# Side-chain replacements in a nanobody against a Budvicia aquatica DUF3168 protein

The target was a DUF3168 domain-containing protein from Budvicia aquatica, and the sequence used may be just one domain of it. The site was a mostly helical surface with adjoining loops, where charged and polar side chains lay among small hydrophobic ones.

Target sequence: MIELQVKAELEKLTGLEVYPLSRPDDINECIVYIPISDPAVETGFVRTGLVALRLQVDFYCIDYEEARAHDRAVWNAWKNITHGKIGAKSVQYVTRGGKIERRYSDASPSGIFCISRDFIIYHDEDSE

Starting nanobody (VHH, 112 residues): EVQLVESGGGLVQAGGSLRLSCVASGITFEDDNVAWYRQPPGNERDWVATIFKEFTHYADSVKGRFTVSRDNAKNTLYLQMNSLEPEDTATYYCWDDDYDIWGQGTLVTVSS

Here is the predicted structure of the unmutated complex.
């Protein structure tokens, strides 16, 4: 599963724990990944053998600038992939989508910052 | 005119060290997201390290051997490369994400 390779890569790049779908209650600093869609990539009547995985990546930090640094580092690592890999999985290329920045207020004056970024990872359909 | 100029490349034996510099003119690095990339002969350009403010990130292949740093007073980005291996042979490029500009590169050759 390419998502598991992405999880491992994000952990190595950032040093943060990475969770699927949602942030655990007691964890203020982590990454969450959310698969949004994975349509097959076709050109006219020809199958390409590629899947376009749209993955939302949420960077949760108590320091806003640190969250920004993680987002930038992940993009820096992936922006030049051309017929490369993420972990053990072949990746043709990655595009970067939009982002949403949020601050979750609670009793703490600093709160928790989240940067949500969409990445589209083009990979081979027969991966696993 | 905005320019990034890399220097410090050369020939070094395996196990050796080099320090690369990237001097910016026409802009300030200050708080920019700036990075080192490298292009091995005949291959694609690979990410090496990023610095944004005090936060640094490294490619797995260089972690523990390379250190990126910035001197804002000199408007200069550095890459300290230790324990060099032949696989580190490449042209090294400096890149500023905020301006989307590249330097011209400096060649590093690591002999066995």
């Amino acid at each position: 599963m390419i998502e598991l390779q992405v999880k491992a890569e994000l952990e190595k790049l950032t040093g943060l724990e990475v969770y699927p779908l949602s942030r655990p209650d007691d964890i203020n600093e982590c990454i969450v990944y959310i698969p949004i869609s994975d349509p097959a990539v076709e050109t006219g009547f020809v199958r390409t053998g590629l899947v376009a995985l749209r993955l939302q990546v949420d960077f949760y930090c108590i320091d806003y600038e640190e969250a920004r640094a993680h987002d930038r580092a992940v993009w820096n690592a992936w922006k030049n992939i051309t017929h490369g890999k993420i972990g053990a999985k072949s990746v043709q290329y990655v595009t970067r989508g939009g982002k949403i920045e949020r601050r979750y207020s609670d009793a703490s004056p600093s709160g928790i910052f989240c940067i949500s970024r969409d990445f589209i990872i083009y990979h081979d359909e027969d991966s696993e | 005119e905005v320019q990034l100029v890399e220097s410090g490349g050369g020939l070094v034996q395996a196990g050796g060290s080099l320090r690369l510099s990237c001097v910016a003119s026409g802009i300030t690095f200050e708080d920019d997201n700036v990075a080192w990339y490298r292009q091995p002969p005949g291959n694609e350009r690979d990410w090496v390290a990023t610095i944004f403010k005090e936060f640094t990130h490294y490619a797995d292949s260089v972690k523990g051997r390379f250190t990126v740093s910035r001197d804002n007073a000199k408007n200069t980005l550095y890459l300290q490369m230790n324990s060099l291996e032949p696989e580190d042979t490449a042209t090294y490029y400096c890149w500023d994400d905020d301006y989307d500009i590249w330097g011209q590169g400096t060649l590093v050759t690591v002999s066995s």

Residues are numbered sequentially along each chain, not by an antibody scheme. Every structure, and every gain, loss or lack of change, was a computational estimate rather than a measurement.

In the starting model, the binder's CDR2 lay along the target helix between Glu65 and Asn76. CDR1 and CDR3 met at the target's Arg72, while framework residues reached its Lys12, Leu13, Lys79 and Asn80. Each candidate was made from, and compared with, the best design so far, called the baseline.

## 1. Phe55Thr

Phe55, in the binder's CDR2, rested against the target's Glu65, Glu66 and Ala69. Replacing it with threonine had a strongly negative predicted effect, and the baseline was kept. The candidate could not be placed reliably on the target. A short, polar side chain probably could not cover the alanine and the glutamate methylenes as the ring had.

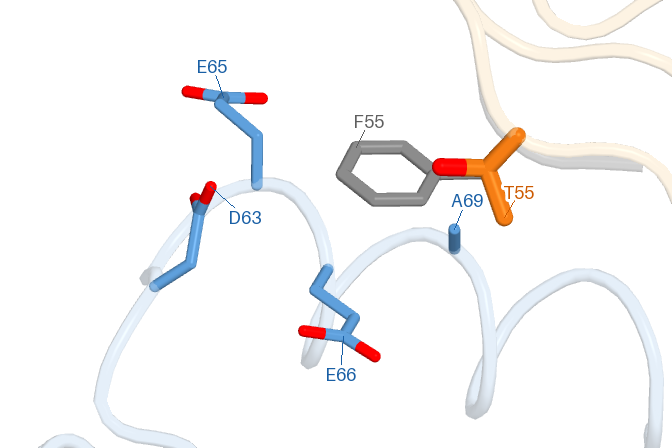
Phe55Thr is overlaid on the baseline pose near target Glu65, Glu66 and Ala69, with the old side chain gray, the new one orange and target residues blue. Dashes in these pictures mark polar contacts in a single prediction; a bond that most other predictions lack is treated as absent in the text.

## 2. Phe52Leu

The binder's Phe52, also in CDR2, lay against target Arg68, Ala69 and Arg72. With leucine there, the candidate was a poorer predicted binder and was dropped. Its pose was uncertain. Leucine kept the hydrophobic character, so the loss may have come from giving up a flat aromatic face, which suits arginine neighbors.

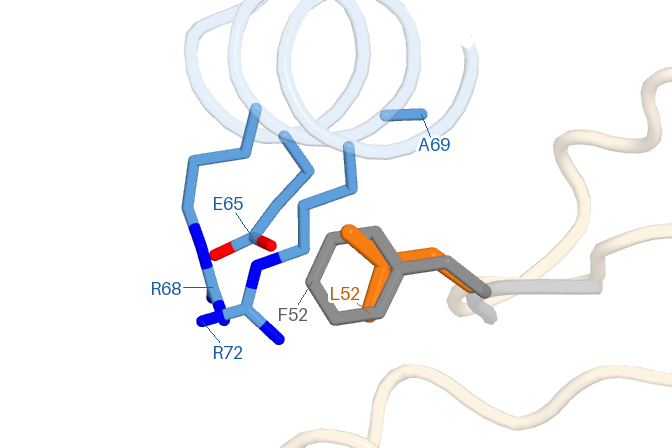
Phe52Leu is shown with target Glu65, Arg68, Ala69 and Arg72.

## 3. His57Gln

His57 of CDR2 contacted the target's Ala69, His70 and Ala73 and hydrogen-bonded to His70. After replacement with glutamine, predicted binding was essentially unchanged, and the baseline stayed. The nanobody, however, took a different pose, in which Gln57 hydrogen-bonded to target Thr95 and leaned on target Ile120. The tie therefore did not show that glutamine could fill histidine's role at the original site.

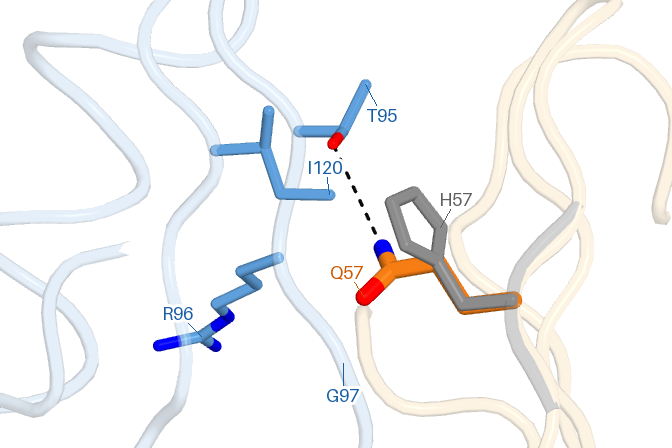
His57Gln is shown near target Thr95, Arg96, Gly97 and Ile120, with the earlier binder overlaid on the candidate's pose.

## 4. Ala35Tyr

Ala35, in CDR1, only grazed the target's Asn76. Tyrosine in its place was predicted to weaken binding greatly and was not retained. No dependable pose emerged. Binder Asn33, Tyr37 and Thr50 already surrounded that asparagine, so there may have been no room for a large ring.

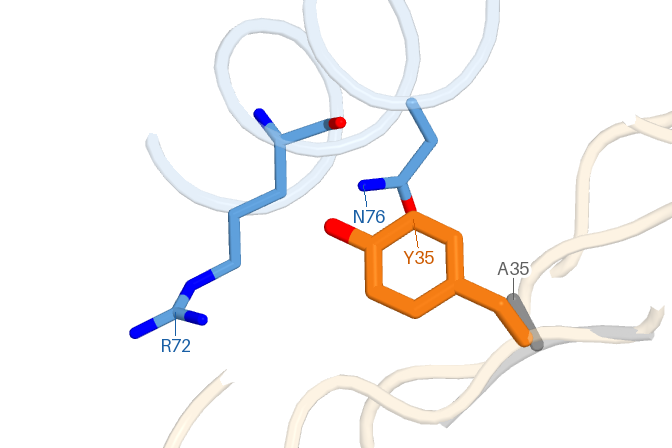
Ala35Tyr is overlaid on the baseline pose beside target Arg72 and Asn76.

## 5. Phe52Lys

Lysine replaced the binder's Phe52, the ring lying against target Arg68, Ala69 and Arg72. The change was computed to be highly unfavorable, and phenylalanine stayed. The model gave no clear binding arrangement. Besides removing the ring, the replacement would have set a positive charge beside the arginines, a likely source of repulsion.

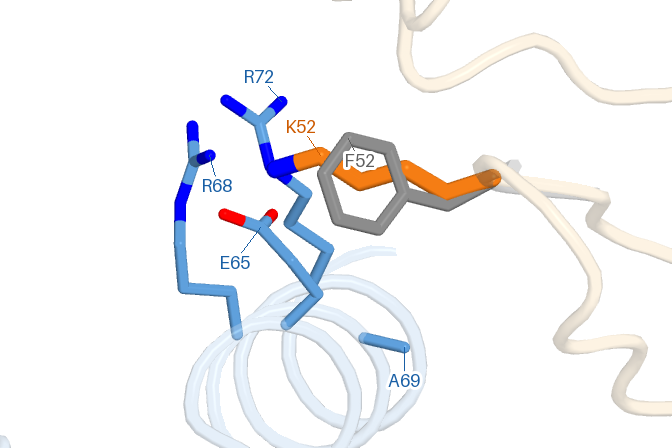
Phe52Lys is overlaid on the baseline pose among target Glu65, Arg68, Ala69 and Arg72.

## 6. His57Leu

This candidate put leucine in place of His57, which touched target Ala69 and Ala73 and hydrogen-bonded to His70. Predicted binding was sharply reduced, so the baseline stood. The complex was not modelled with confidence. Leucine might have suited the alanines, but it offered neither a flat ring nor a hydrogen-bonding group to the target's histidine.

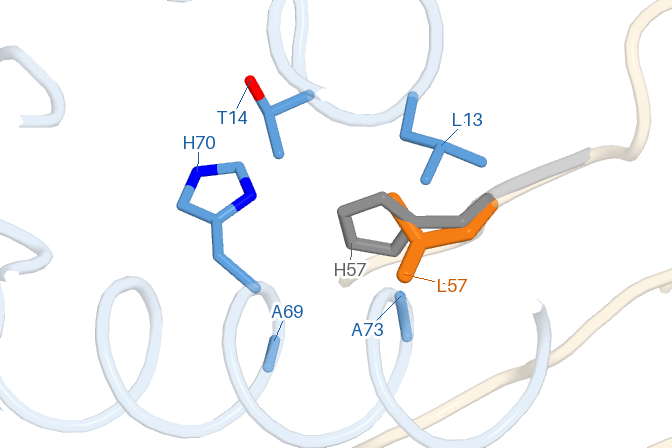
His57Leu is overlaid on the baseline pose near target Leu13, Ala69, His70 and Ala73.

## 7. Phe52Ser

The binder's Phe52 was changed from a ring contacting target Arg68, Ala69 and Arg72 to a serine. The result was a much poorer predicted binder, which was set aside. It had no trustworthy pose. Serine was probably too short to cover this patch or to bring its hydroxyl to the charged groups around it.

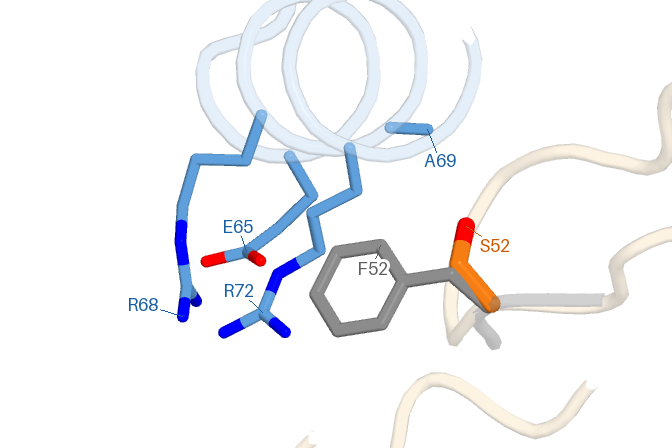
Phe52Ser is overlaid on the baseline pose with target Glu65, Arg68, Ala69 and Arg72.

## 8. His57Tyr

Tyrosine replaced His57, the binder's contact with target Ala69, His70 and Ala73. The predicted effect was strongly positive, and this candidate became the baseline.

Tyr57 kept those contacts and the hydrogen bond to His70. It also reached the target's Leu13 and added a hydrogen bond to the His70 backbone. The longer aromatic side chain seemed to match a patch that offered both hydrophobic surface and polar partners.

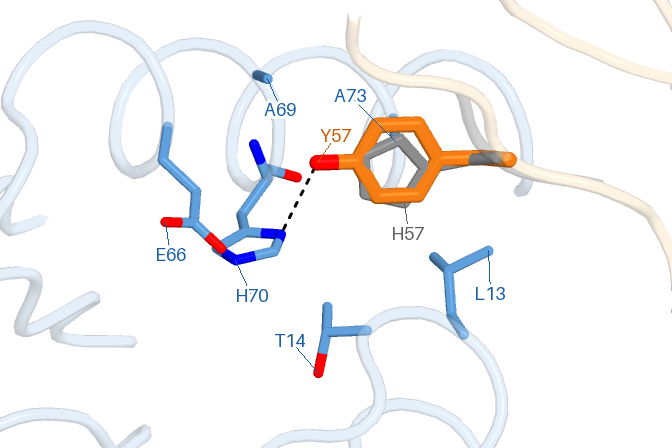
His57Tyr is shown with target Leu13, Ala69, His70 and Ala73.

## 9. Thr50Val

Thr50 of CDR2 hydrogen-bonded to the target's Asn76. Valine at this position was predicted to weaken binding substantially, leaving the His57Tyr design as the baseline. No reliable pose was found. Valine has nearly the shape of threonine, with a methyl in place of the hydroxyl, so the missing hydrogen bond was the likeliest cause.

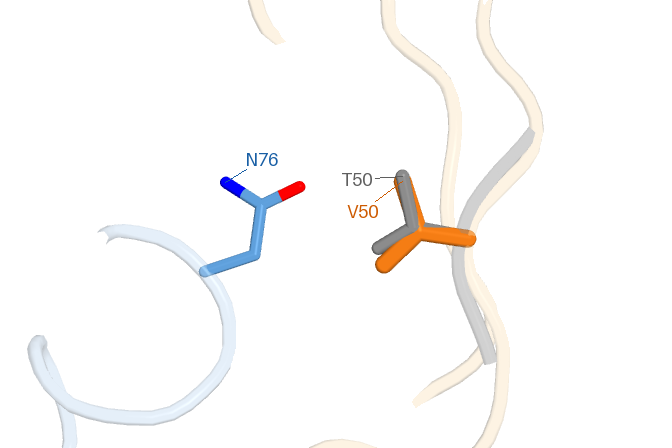
Thr50Val is overlaid on the baseline pose next to target Asn76.

## 10. Asp97Tyr

In CDR3, Asp97 formed a salt bridge with the target's Arg72. Its replacement with tyrosine was computed to be very unfavorable and was discarded. The candidate's placement was uncertain. Losing the charge pair and adding bulk could both have contributed, and the neighboring binder Asp98 apparently did not compensate.

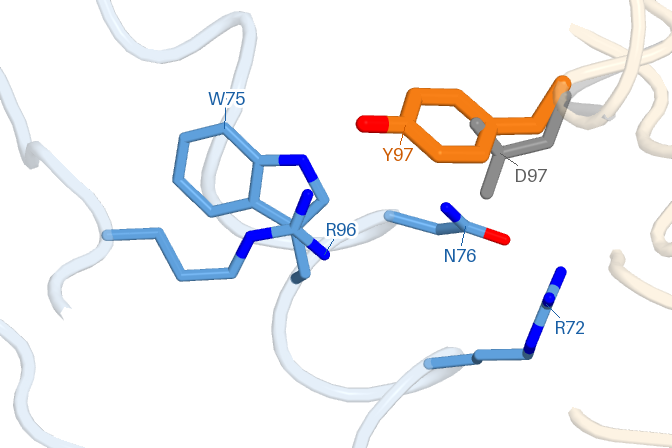
Asp97Tyr is overlaid on the baseline pose near target Arg72, Trp75, Asn76 and Arg96.

## 11. Asn33Glu

Asn33, in CDR1, lay against target Arg72 and hydrogen-bonded to Asn76. With glutamate there, predicted binding was greatly reduced, and the baseline was unchanged. The model did not settle on a convincing complex. Although an acid might pair with Arg72, binder Asp97 and Asp98 already did so, and a longer, charged side chain may have crowded or repelled them.

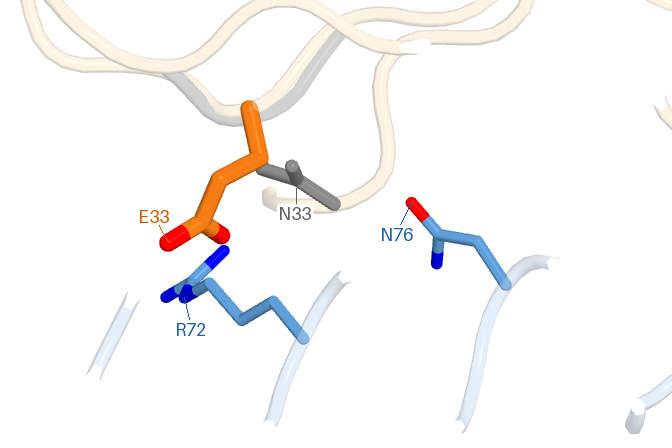
Asn33Glu is overlaid on the baseline pose beside target Arg72 and Asn76.

## 12. Phe55Ile

Isoleucine was substituted for the binder's Phe55, which covered target Glu65, Glu66 and Ala69. This made a far poorer predicted binder, and it was not carried forward. Its pose was again doubtful. Together with the threonine result, this suggested that hydrophobicity alone was insufficient and that the ring's breadth or reach mattered.

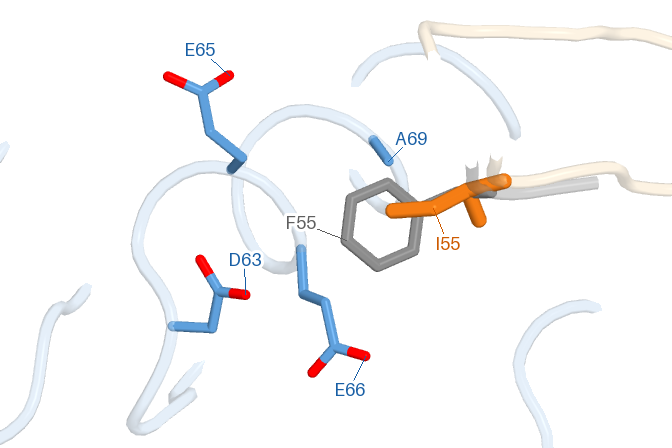
Phe55Ile is shown with target Asp63, Glu65, Glu66 and Ala69.

## 13. Phe52Tyr

The binder's Phe52, in contact with target Arg68, Ala69 and Arg72, was replaced with tyrosine. Predicted binding was improved, and the candidate became the baseline, carrying Tyr52 and Tyr57.

Tyr52 stayed against Ala69 and formed hydrogen bonds with the target's Glu65 and Arg68. Unlike leucine, lysine or serine, it preserved the aromatic ring. The gain probably came from its hydroxyl, which can both donate to a carboxylate and accept from an arginine.

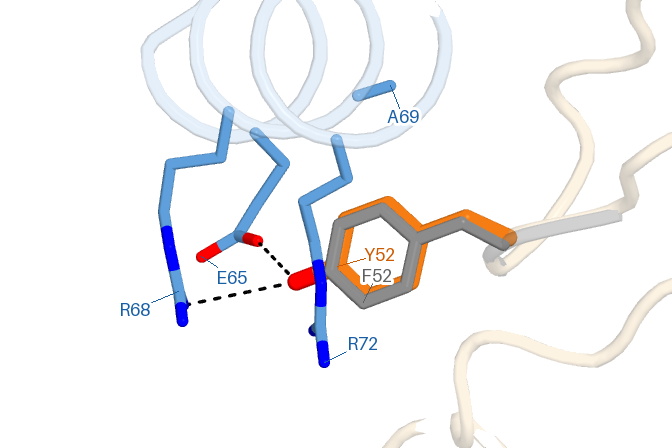
Phe52Tyr is shown with target Glu65, Arg68, Ala69 and Arg72.

## 14. Asn33Gly

Glycine replaced Asn33, removing the side chain that touched target Arg72 and hydrogen-bonded to Asn76. The predicted effect was positive, and Gly33 joined both tyrosines in the new baseline.

Gly33 itself made only marginal contact with Arg72. Elsewhere, binder Thr50 closed against Asn76 and Tyr52 against Arg72, while binder Lys53 lost contact with target Glu65. Clearing the space may have let neighboring residues fit more closely, which would also agree with the predicted loss for the larger glutamate.

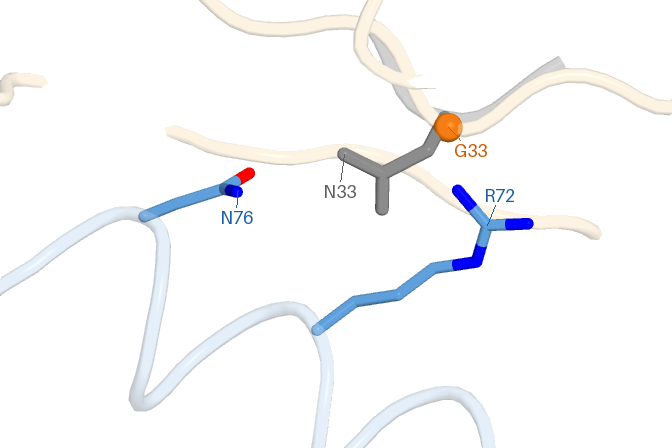
Asn33Gly is shown with target Arg72 and Asn76.

## 15. Tyr58Phe

Tyr58 of CDR2 only brushed the target's Leu13. Changing it to phenylalanine had a roughly neutral predicted effect, so the baseline kept tyrosine. Phe58 was equally peripheral, and binder Lys53 regained its contact with target Glu65 without evident benefit. The hydroxyl at position 58 appeared to contribute little.

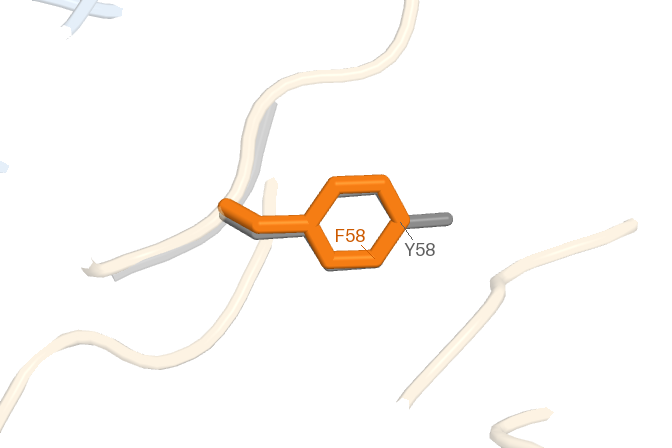
Tyr58Phe is shown with no target residue close enough to be drawn.

## 16. Asp97Tyr

This replacement was repeated in the current baseline, where Asp97 paired with target Arg72 and also hydrogen-bonded to Asn76. It was predicted to weaken binding severely, and aspartate was kept.

This time the new contacts could be described. Tyr97 lay against the target's Arg72, Trp75 and Arg96 and hydrogen-bonded to Arg96. The salt bridge and the bond to Asn76 were gone, and binder Thr50 no longer sat snugly against Asn76. Touching more of the target apparently did not repay the loss of well-matched polar interactions.

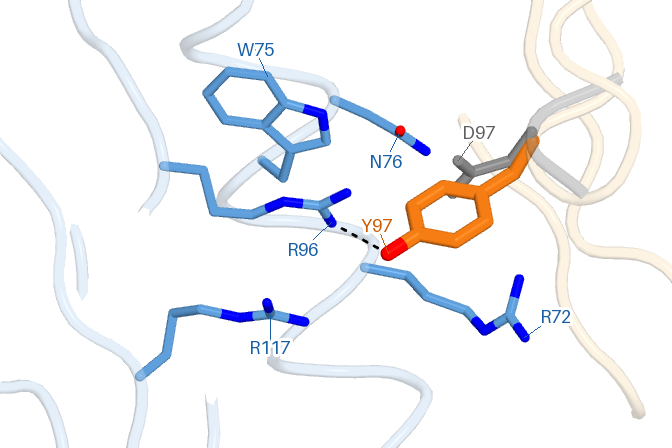
Asp97Tyr is shown with target Arg72, Trp75, Asn76, Arg96 and Arg117.

## 17. Tyr52Arg

The binder's Tyr52 now lay against target Arg68, Ala69 and Arg72, with hydrogen bonds to Glu65 and Arg68. Arginine in its place was computed to be strongly unfavorable and was rejected. No credible pose was obtained. As with lysine, the lost ring and a positive charge near the target's arginines probably outweighed any attraction to Glu65.

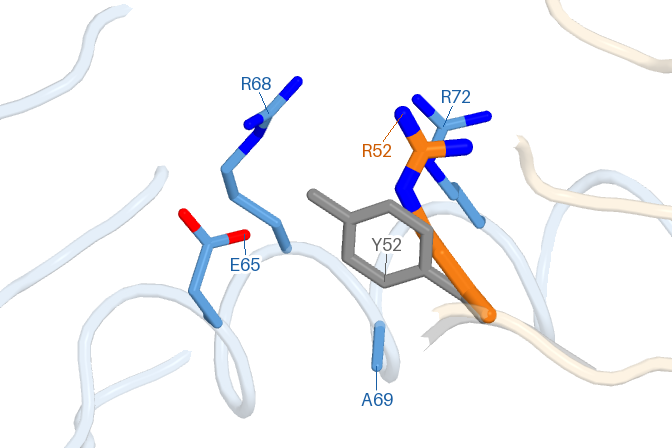
Tyr52Arg is overlaid on the baseline pose among target Glu65, Arg68, Ala69 and Arg72.

## 18. Phe55Gly

Glycine replaced the binder's Phe55, whose ring still covered target Glu65, Glu66 and Ala69. The predicted effect was large and negative, so the baseline held. The candidate could not be positioned with confidence. In contrast to position 33, removing this side chain probably took away contact that no neighbor could supply, and it may also have loosened the loop.

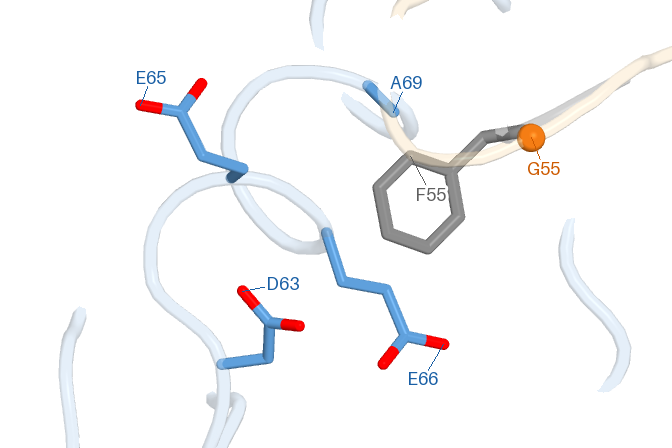
Phe55Gly is overlaid on the baseline pose near target Asp63, Glu65, Glu66 and Ala69.

## 19. Tyr57Gln

Glutamine replaced Tyr57, which contacted target Leu13, Ala69, His70 and Ala73 and hydrogen-bonded to His70, including its backbone. Predicted binding was much reduced, and tyrosine was retained. The pose was unreliable. Glutamine had earlier tied with histidine, but only in another pose and against a weaker predicted binder. It probably could not reproduce tyrosine's combination of ring contact and hydrogen bonding.

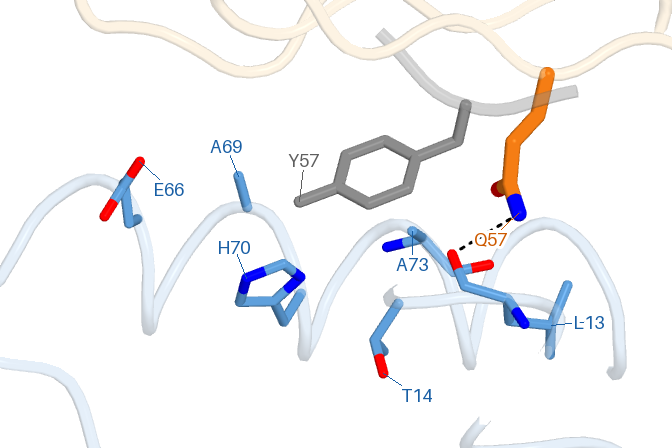
Tyr57Gln is shown with target Leu13, Ala69, His70 and Ala73.

## The final design and what the target favors

The best design was candidate 14, combining His57Tyr, Phe52Tyr and Asn33Gly. It was a far better predicted binder than the starting nanobody, and its interface was modelled with confidence.

Final sequence: EVQLVESGGGLVQAGGSLRLSCVASGITFEDDGVAWYRQPPGNERDWVATIYKEFTYYADSVKGRFTVSRDNAKNTLYLQMNSLEPEDTATYYCWDDDYDIWGQGTLVTVSS

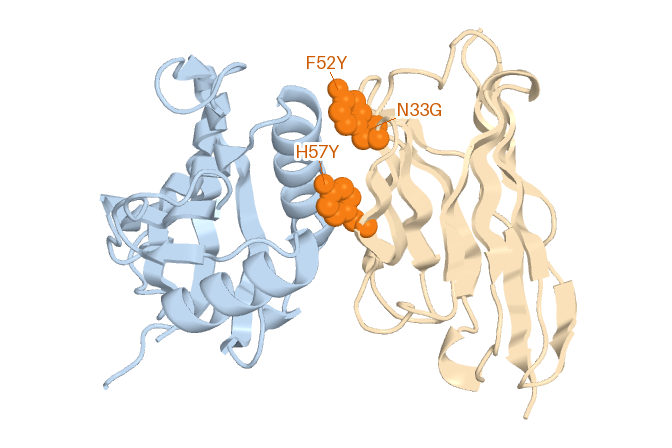
The final complex is shown with the target pale blue, the binder pale orange and the side chains that differ from the start as orange spheres.

Several contacts in the final model were never varied. The binder's Tyr37, Trp47, Trp95 and Trp102 together covered target Leu13, Asn76, Ala77, Lys79 and Asn80. Binder Glu44 touched target Thr82, and binder Asp60 paired with target Lys12. Like charges also remained close, with binder Glu54 near target Asp63 and binder Asp60 near target Glu9, at an unknown cost.

The predictions favored aromatic CDR2 side chains around the target's Ala69. Tyrosine did best at binder positions 52 and 57, where it could both cover surface and hydrogen-bond, to target Glu65 and Arg68 from position 52 and to His70 from position 57. At position 55, phenylalanine was preferred to every smaller residue tried.

Around target Arg72 and Asn76, the predictions favored compact polar partners and room to fit them: a threonine hydroxyl at binder position 50, an aspartate at 97, glycine at 33 and alanine at 35. They argued against positive charge at 52, glutamate at 33, bulky rings at 35 or 97, a nonpolar substitute at 50, and giving up the ring at 52, 55 or 57.